# Mutational analysis of a nanobody designed against a Rhizobiaceae endonuclease domain-containing protein

The target is an endonuclease domain-containing protein from Rhizobiaceae, possibly a single domain of it. The binding site comprises an exposed strand edge and neighbouring helices.

Target sequence: MWDILRDFRPRGARFRRETPIGPYIADFAWLSAKIVVEVDGDSHETESGRKHDARRDAFLQSQGFTVLRFDNDQVLDGPDHVTVTIEGRIASHLRKETA

Starting nanobody (VHH): QVQLVESGGGLVQAGGSLRLSCAASERLSDGYVMGWFRQAPGKEREFVAAIAWLTGRADYADSVKGRFTISRDNNKNTISLQMNSLKPEDTAVYYCAAIDVNRGVVYVRNYSHWGQGTQVTVSS

Numbering is sequential along each chain. All structures and binding effects are computed, not measured.

Initially, binder G104, V106 and V108 in CDR3 form backbone hydrogen bonds with target strand residues V67 and R69, while CDR2 faces the target helix spanning D80 to R95. Every mutation is in the binder. Each mutant is built on and compared with the reference, the best design so far, which only a superior mutant replaces.

## 1. R103A

Binder R103 in CDR3 makes no persistent target contact. Its replacement is predicted to leave binding essentially unchanged. Alanine also lacks a partner, suggesting that this side chain contributes little.

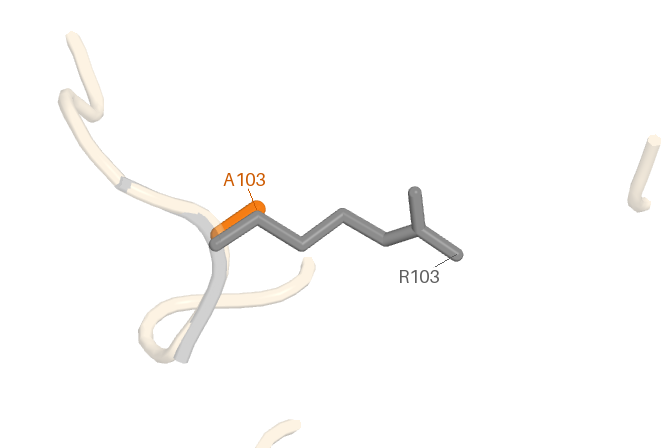
R103A, with no target residue near enough to draw; close-ups show old side chains gray, new ones orange and target residues blue. Dashes in these pictures mark polar contacts in a single prediction; some don't hold up in repeat predictions, and the text doesn't count them.

## 2. N110D

Binder N110, also in CDR3, has no stable partner on the target. The mutant is comparable by the score. Aspartate remains unengaged, probably explaining why the added charge is tolerated.

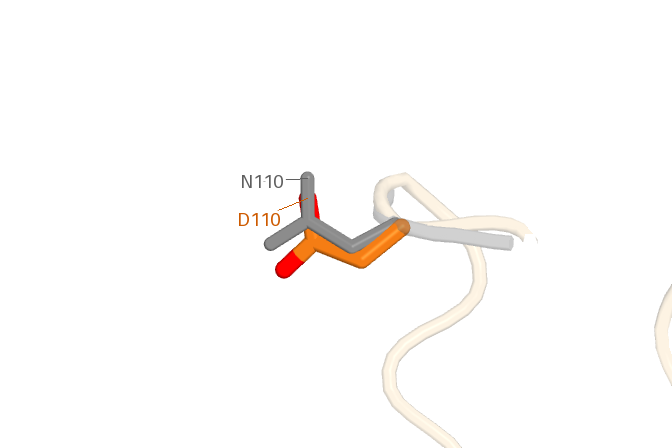
N110D, with no target residue near enough to draw.

## 3. D30W/D59M/Y107N

Binder D30 in CDR1 forms a salt bridge with target R95. Binder D59 in CDR2 lies against like-charged target D80 and hydrogen-bonds to the H81 backbone. Binder Y107 in CDR3 hydrogen-bonds to target D57 and rests on R69.

The modelled interface deteriorates. Tryptophan touches target R95 without pairing charges, methionine meets target D80, H81 and V84, and asparagine makes only marginal contact. Binder V108 loses its strand hydrogen bond. Lost polar interactions may be responsible, but no mutation is isolated.

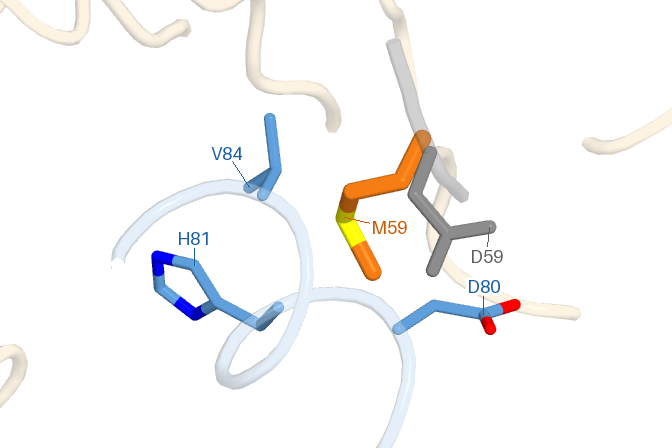
D59M with target D80, H81 and V84.

## 4. T55P

Binder T55 in CDR2 touches and hydrogen-bonds to target E87. Proline is predicted to destabilize the complex severely, and no reliable binding mode emerges. Its ring constrains the backbone and removes an amide hydrogen, which may distort the loop.

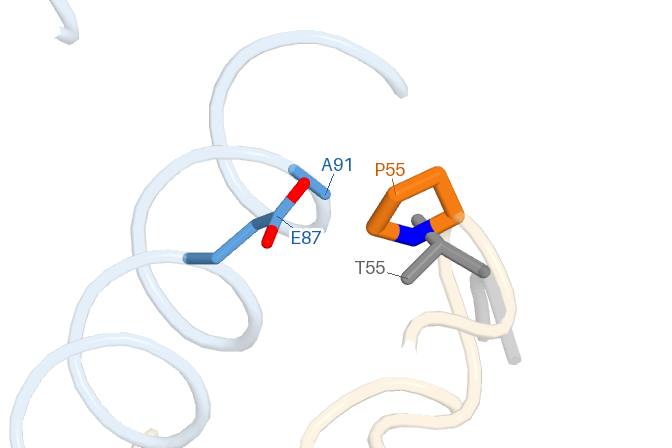
T55P with target E87 and A91.

## 5. R57Y

Binder R57 in CDR2 forms a salt bridge with target E87 but lies near like-charged target R11. Predicted binding is about the same with tyrosine. The ring lies against target T83, V84 and E87, perhaps offsetting the lost charge pair.

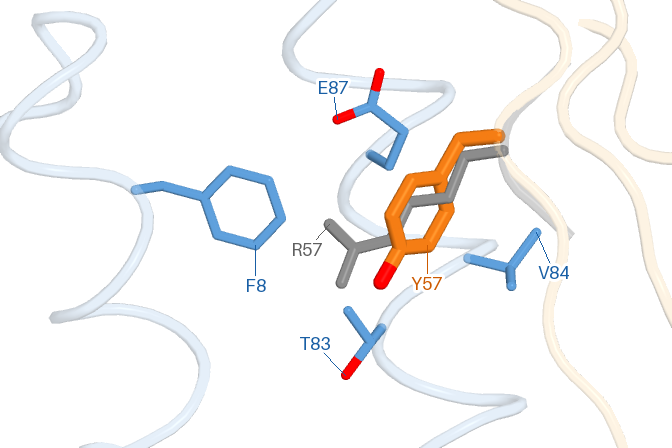
R57Y with target F8, T83, V84 and E87.

## 6. D30W/G31T/V105T

In CDR1, D30 pairs with target R95 and binder G31 grazes target S92. In CDR3, V105 contacts target D57, Q61 and V67.

The combination is predicted to impair binding. Tryptophan spans target S92, R95 and K96, binder T31 remains peripheral, and binder T105 hydrogen-bonds to target Q61. Losing the salt bridges to target R95 and E87 may outweigh these gains.

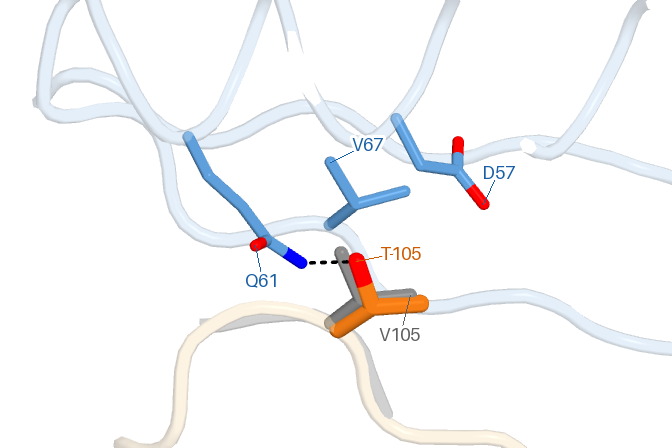
V105T with target D57, Q61 and V67.

## 7. A52V/V105I

Binder A52 in CDR2 only just reaches target V84, E87 and G88, while binder V105 sits against target D57, Q61 and V67. This mutant is inferior by the score. Valine makes the marginal contacts firmer and isoleucine keeps the same partners, but binder T55 and D59 lose their hydrogen bonds. The contacts do not identify a clear cause.

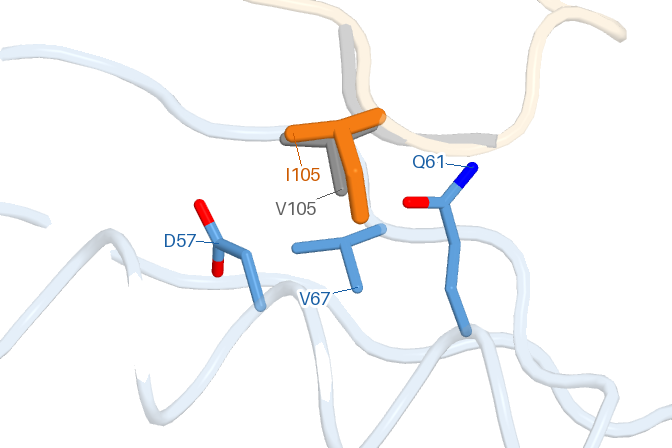
V105I with target D57, Q61 and V67.

## 8. A50I/V101K/Y111V

Binder A50 in CDR2 lightly touches target H81 and V84. In CDR3, V101 nestles against target L68, G88 and R89, and binder Y111 hydrogen-bonds to target H81.

The modelled interface deteriorates sharply, leaving the nanobody's placement uncertain. Lysine near a hydrophobic leucine and a positive arginine is a plausible liability, although the other mutations may contribute.

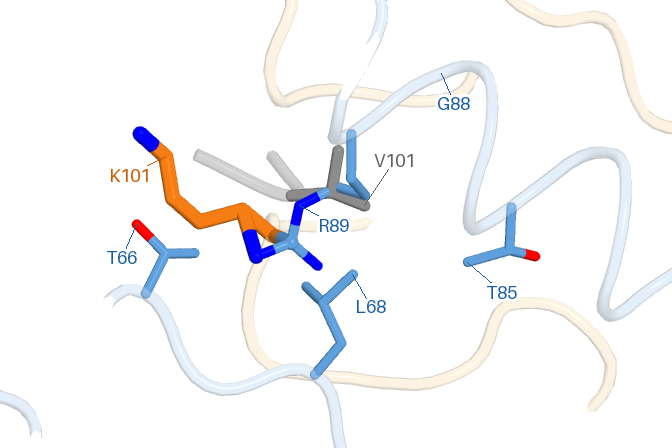
V101K with target T66, L68, T85, G88 and R89.

## 9. A52E

The methyl group of binder A52 skims target V84, E87 and G88. Glutamate is predicted to impair binding greatly, and the complex cannot be modelled reliably. A long acidic side chain probably crowds the helix and repels target E87.

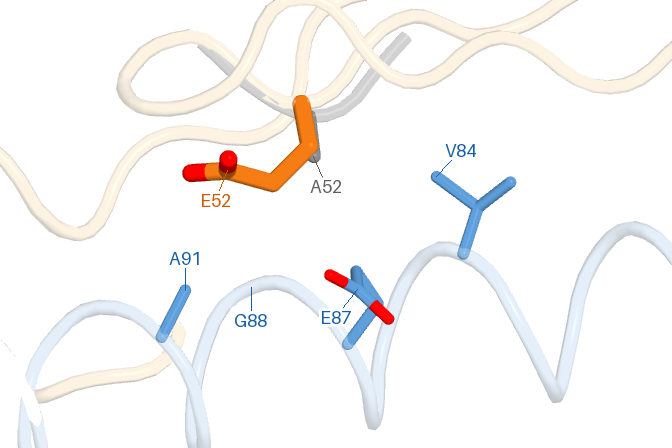
A52E with target V84, E87, G88 and A91.

## 10. T55G/Y107N

Binder T55 and Y107 hydrogen-bond to target E87 and D57, respectively. By the score, the double mutant is far inferior. No dependable pose is available to explain this, though glycine may loosen CDR2 while asparagine reduces CDR3 packing.

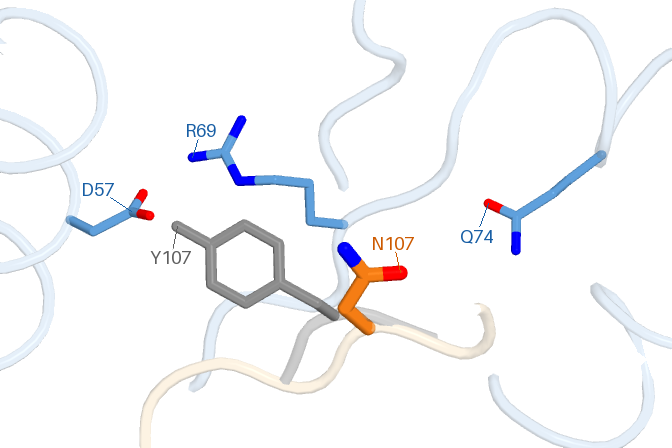
Y107N with target D57, R69 and Q74.

## 11. D59H

Binder D59 hydrogen-bonds to the target H81 backbone, beside acidic D80. Histidine is predicted to destabilize the complex. It contacts target T83 and V84 and hydrogen-bonds to E87, while binder T55 loses its packing there. Removing repulsion appears insufficient, perhaps because the backbone bond at the start of the helix also disappears.

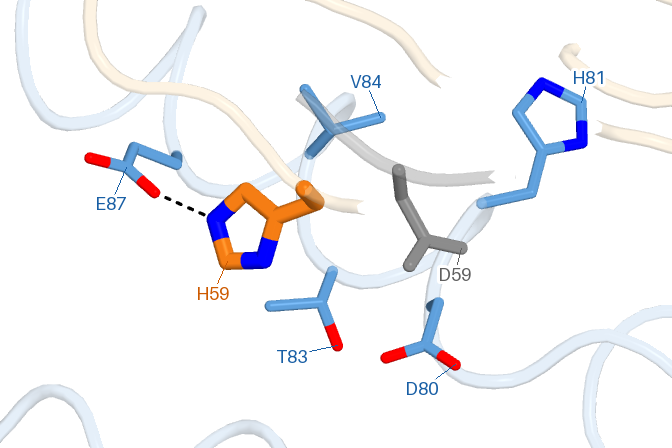
D59H with target D80, H81, T83, V84 and E87.

## 12. A52V/R57S/D59N

All three CDR2 positions face the helix: A52 grazes it, R57 pairs with target E87, and binder D59 abuts target D80. The modelled interface improves, and this mutant becomes the reference.

Valine rests on target E87 and G88, and serine hydrogen-bonds to E87, which binder T55 releases. Asparagine bonds to the target D80 backbone and touches V84, while binder framework residues F37 and F47 gain contacts with target H81 and D80, respectively. Backbone bonding without charge repulsion plausibly helps, but the gain belongs to the combination.

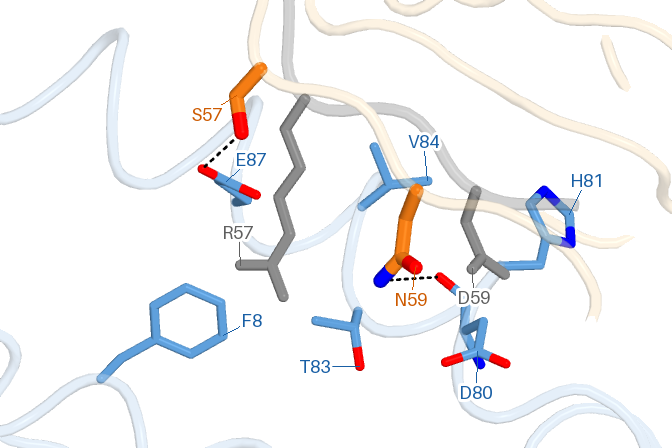
D59N and R57S with target F8, D80, H81, T83, V84 and E87.

## 13. L54S/V105I/Y107N

Binder L54 in CDR2 lies on target A91 and R95. Binder V105 and Y107 together engage target D57, Q61, V67 and R69.

These mutations are predicted to impair binding substantially. Serine loses target A91, isoleucine retains its partners, and asparagine scarcely reaches target R69. Binder N59 also loses its hydrogen bond, and binder V101 leaves target L68, suggesting cumulative weakening across both loops.

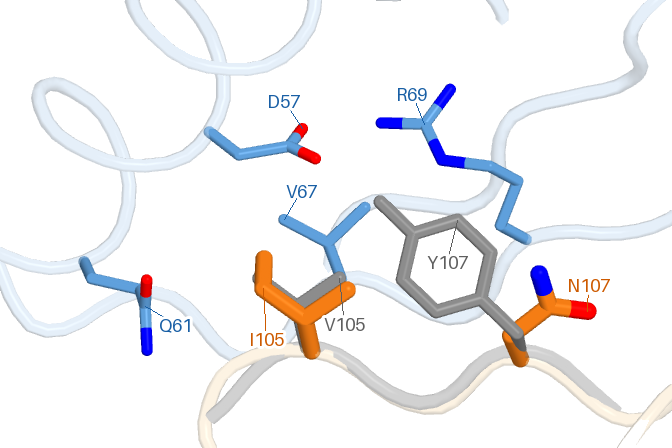
V105I and Y107N with target D57, Q61, V67 and R69.

## 14. V33I/L54I/V101I

Binder V33 in CDR1 touches target T85, binder L54 meets target A91 and R95, and binder V101 contacts target L68, G88 and R89.

The mutant is markedly inferior by the score. Binder I33 keeps target T85 and binder I101 gains it, but binder I54 loses target A91, and binder N102 no longer bonds to target R89. Added bulk and altered branching may disturb a close fit against the helix.

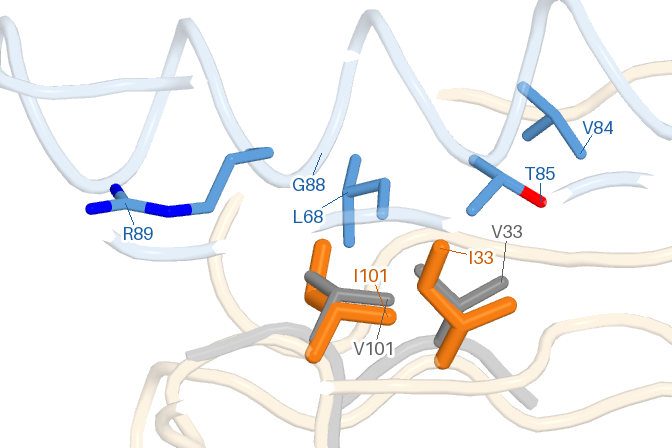
V101I and V33I with target L68, V84, T85, G88 and R89.

## 15. Y111D

Binder Y111 leans against target H81 and hydrogen-bonds to it. Aspartate is predicted to stabilize the complex and is carried forward. It has no lasting target contact, binder V33 shifts from target T85 to V84, and binder N59 and K65 lose polar interactions with target D80. These changes do not explain the gain.

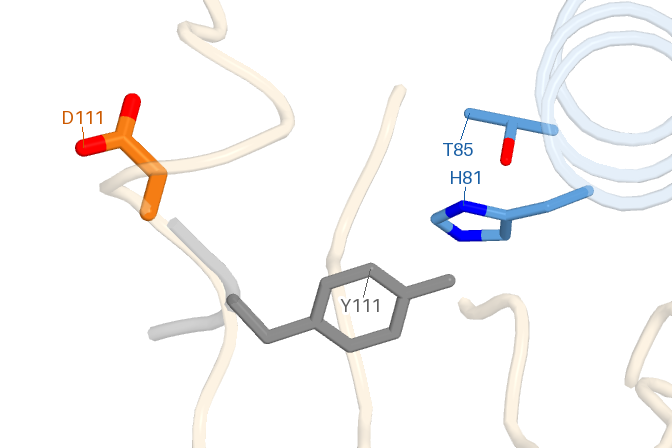
Y111D with target H81 and T85.

## 16. L54S

Binder L54 still covers target A91 and R95. With serine as the only change, the modelled interface deteriorates. Only the R95 contact survives, suggesting that a short polar side chain cannot replace leucine's hydrophobic packing on target A91.

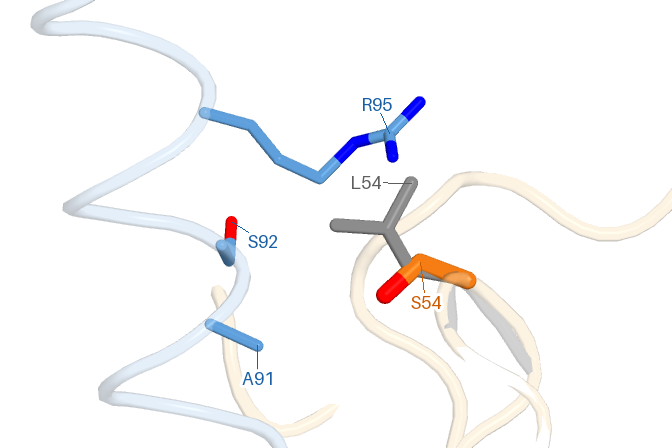
L54S with target A91, S92 and R95.

## 17. N102A/Y107N

Binder N102 in CDR3 hydrogen-bonds to target R89 and S92, while binder Y107 engages target D57 and R69. The pair is predicted to improve binding, and both mutations are retained.

Alanine rests against target R89, asparagine just brushes target R69, and binder N59 regains its bond to the target D80 backbone. The surrendered hydrogen bonds may offer little advantage over bonds to water. Y107N also occurs in inferior mutants and is never tested alone, so its own effect is unresolved.

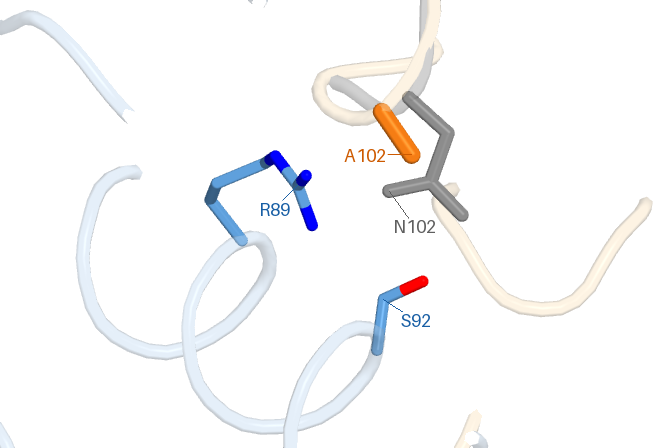
N102A with target R89 and S92.

## Final design and target preferences

The best design carries A52V/R57S/D59N/N102A/Y107N/Y111D. It is far superior to the start by the score, and its interface is predicted with confidence.

Final sequence: QVQLVESGGGLVQAGGSLRLSCAASERLSDGYVMGWFRQAPGKEREFVAAIVWLTGSANYADSVKGRFTISRDNNKNTISLQMNSLKPEDTAVYYCAAIDVARGVVNVRNDSHWGQGTQVTVSS

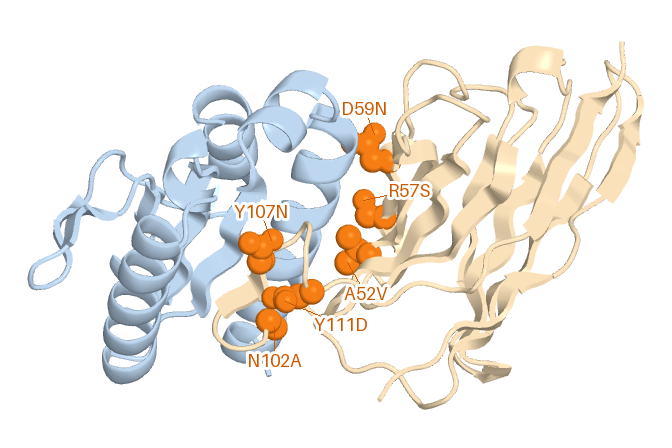
The final complex, with the target pale blue, the binder pale orange and side chains that differ from the start as orange spheres.

The predictions favor a binder that grips both strand edge and helix. Binder G104, V106 and V108 supply backbone pairing, supported by compact hydrophobic side chains at 101 and 105. Salt bridges from binder D30 to target R95 and from binder R109 to target D71 flank this core.

Along the helix, the predictions favor leucine at binder position 54 and, as a set, valine at 52 with small, neutral hydrogen-bonding residues at 57 and 59, facing target E87 and D80. Binder F37 and F47 cover target H81. Binder positions 107 and 111 need not be aromatic, and 102 can be small.

The models argue against glutamate at binder position 52, serine at 54, proline at 55 and histidine at 59. Tryptophan at 30 and larger residues at 101 or 105 also warrant caution, although that evidence comes only from combined mutations.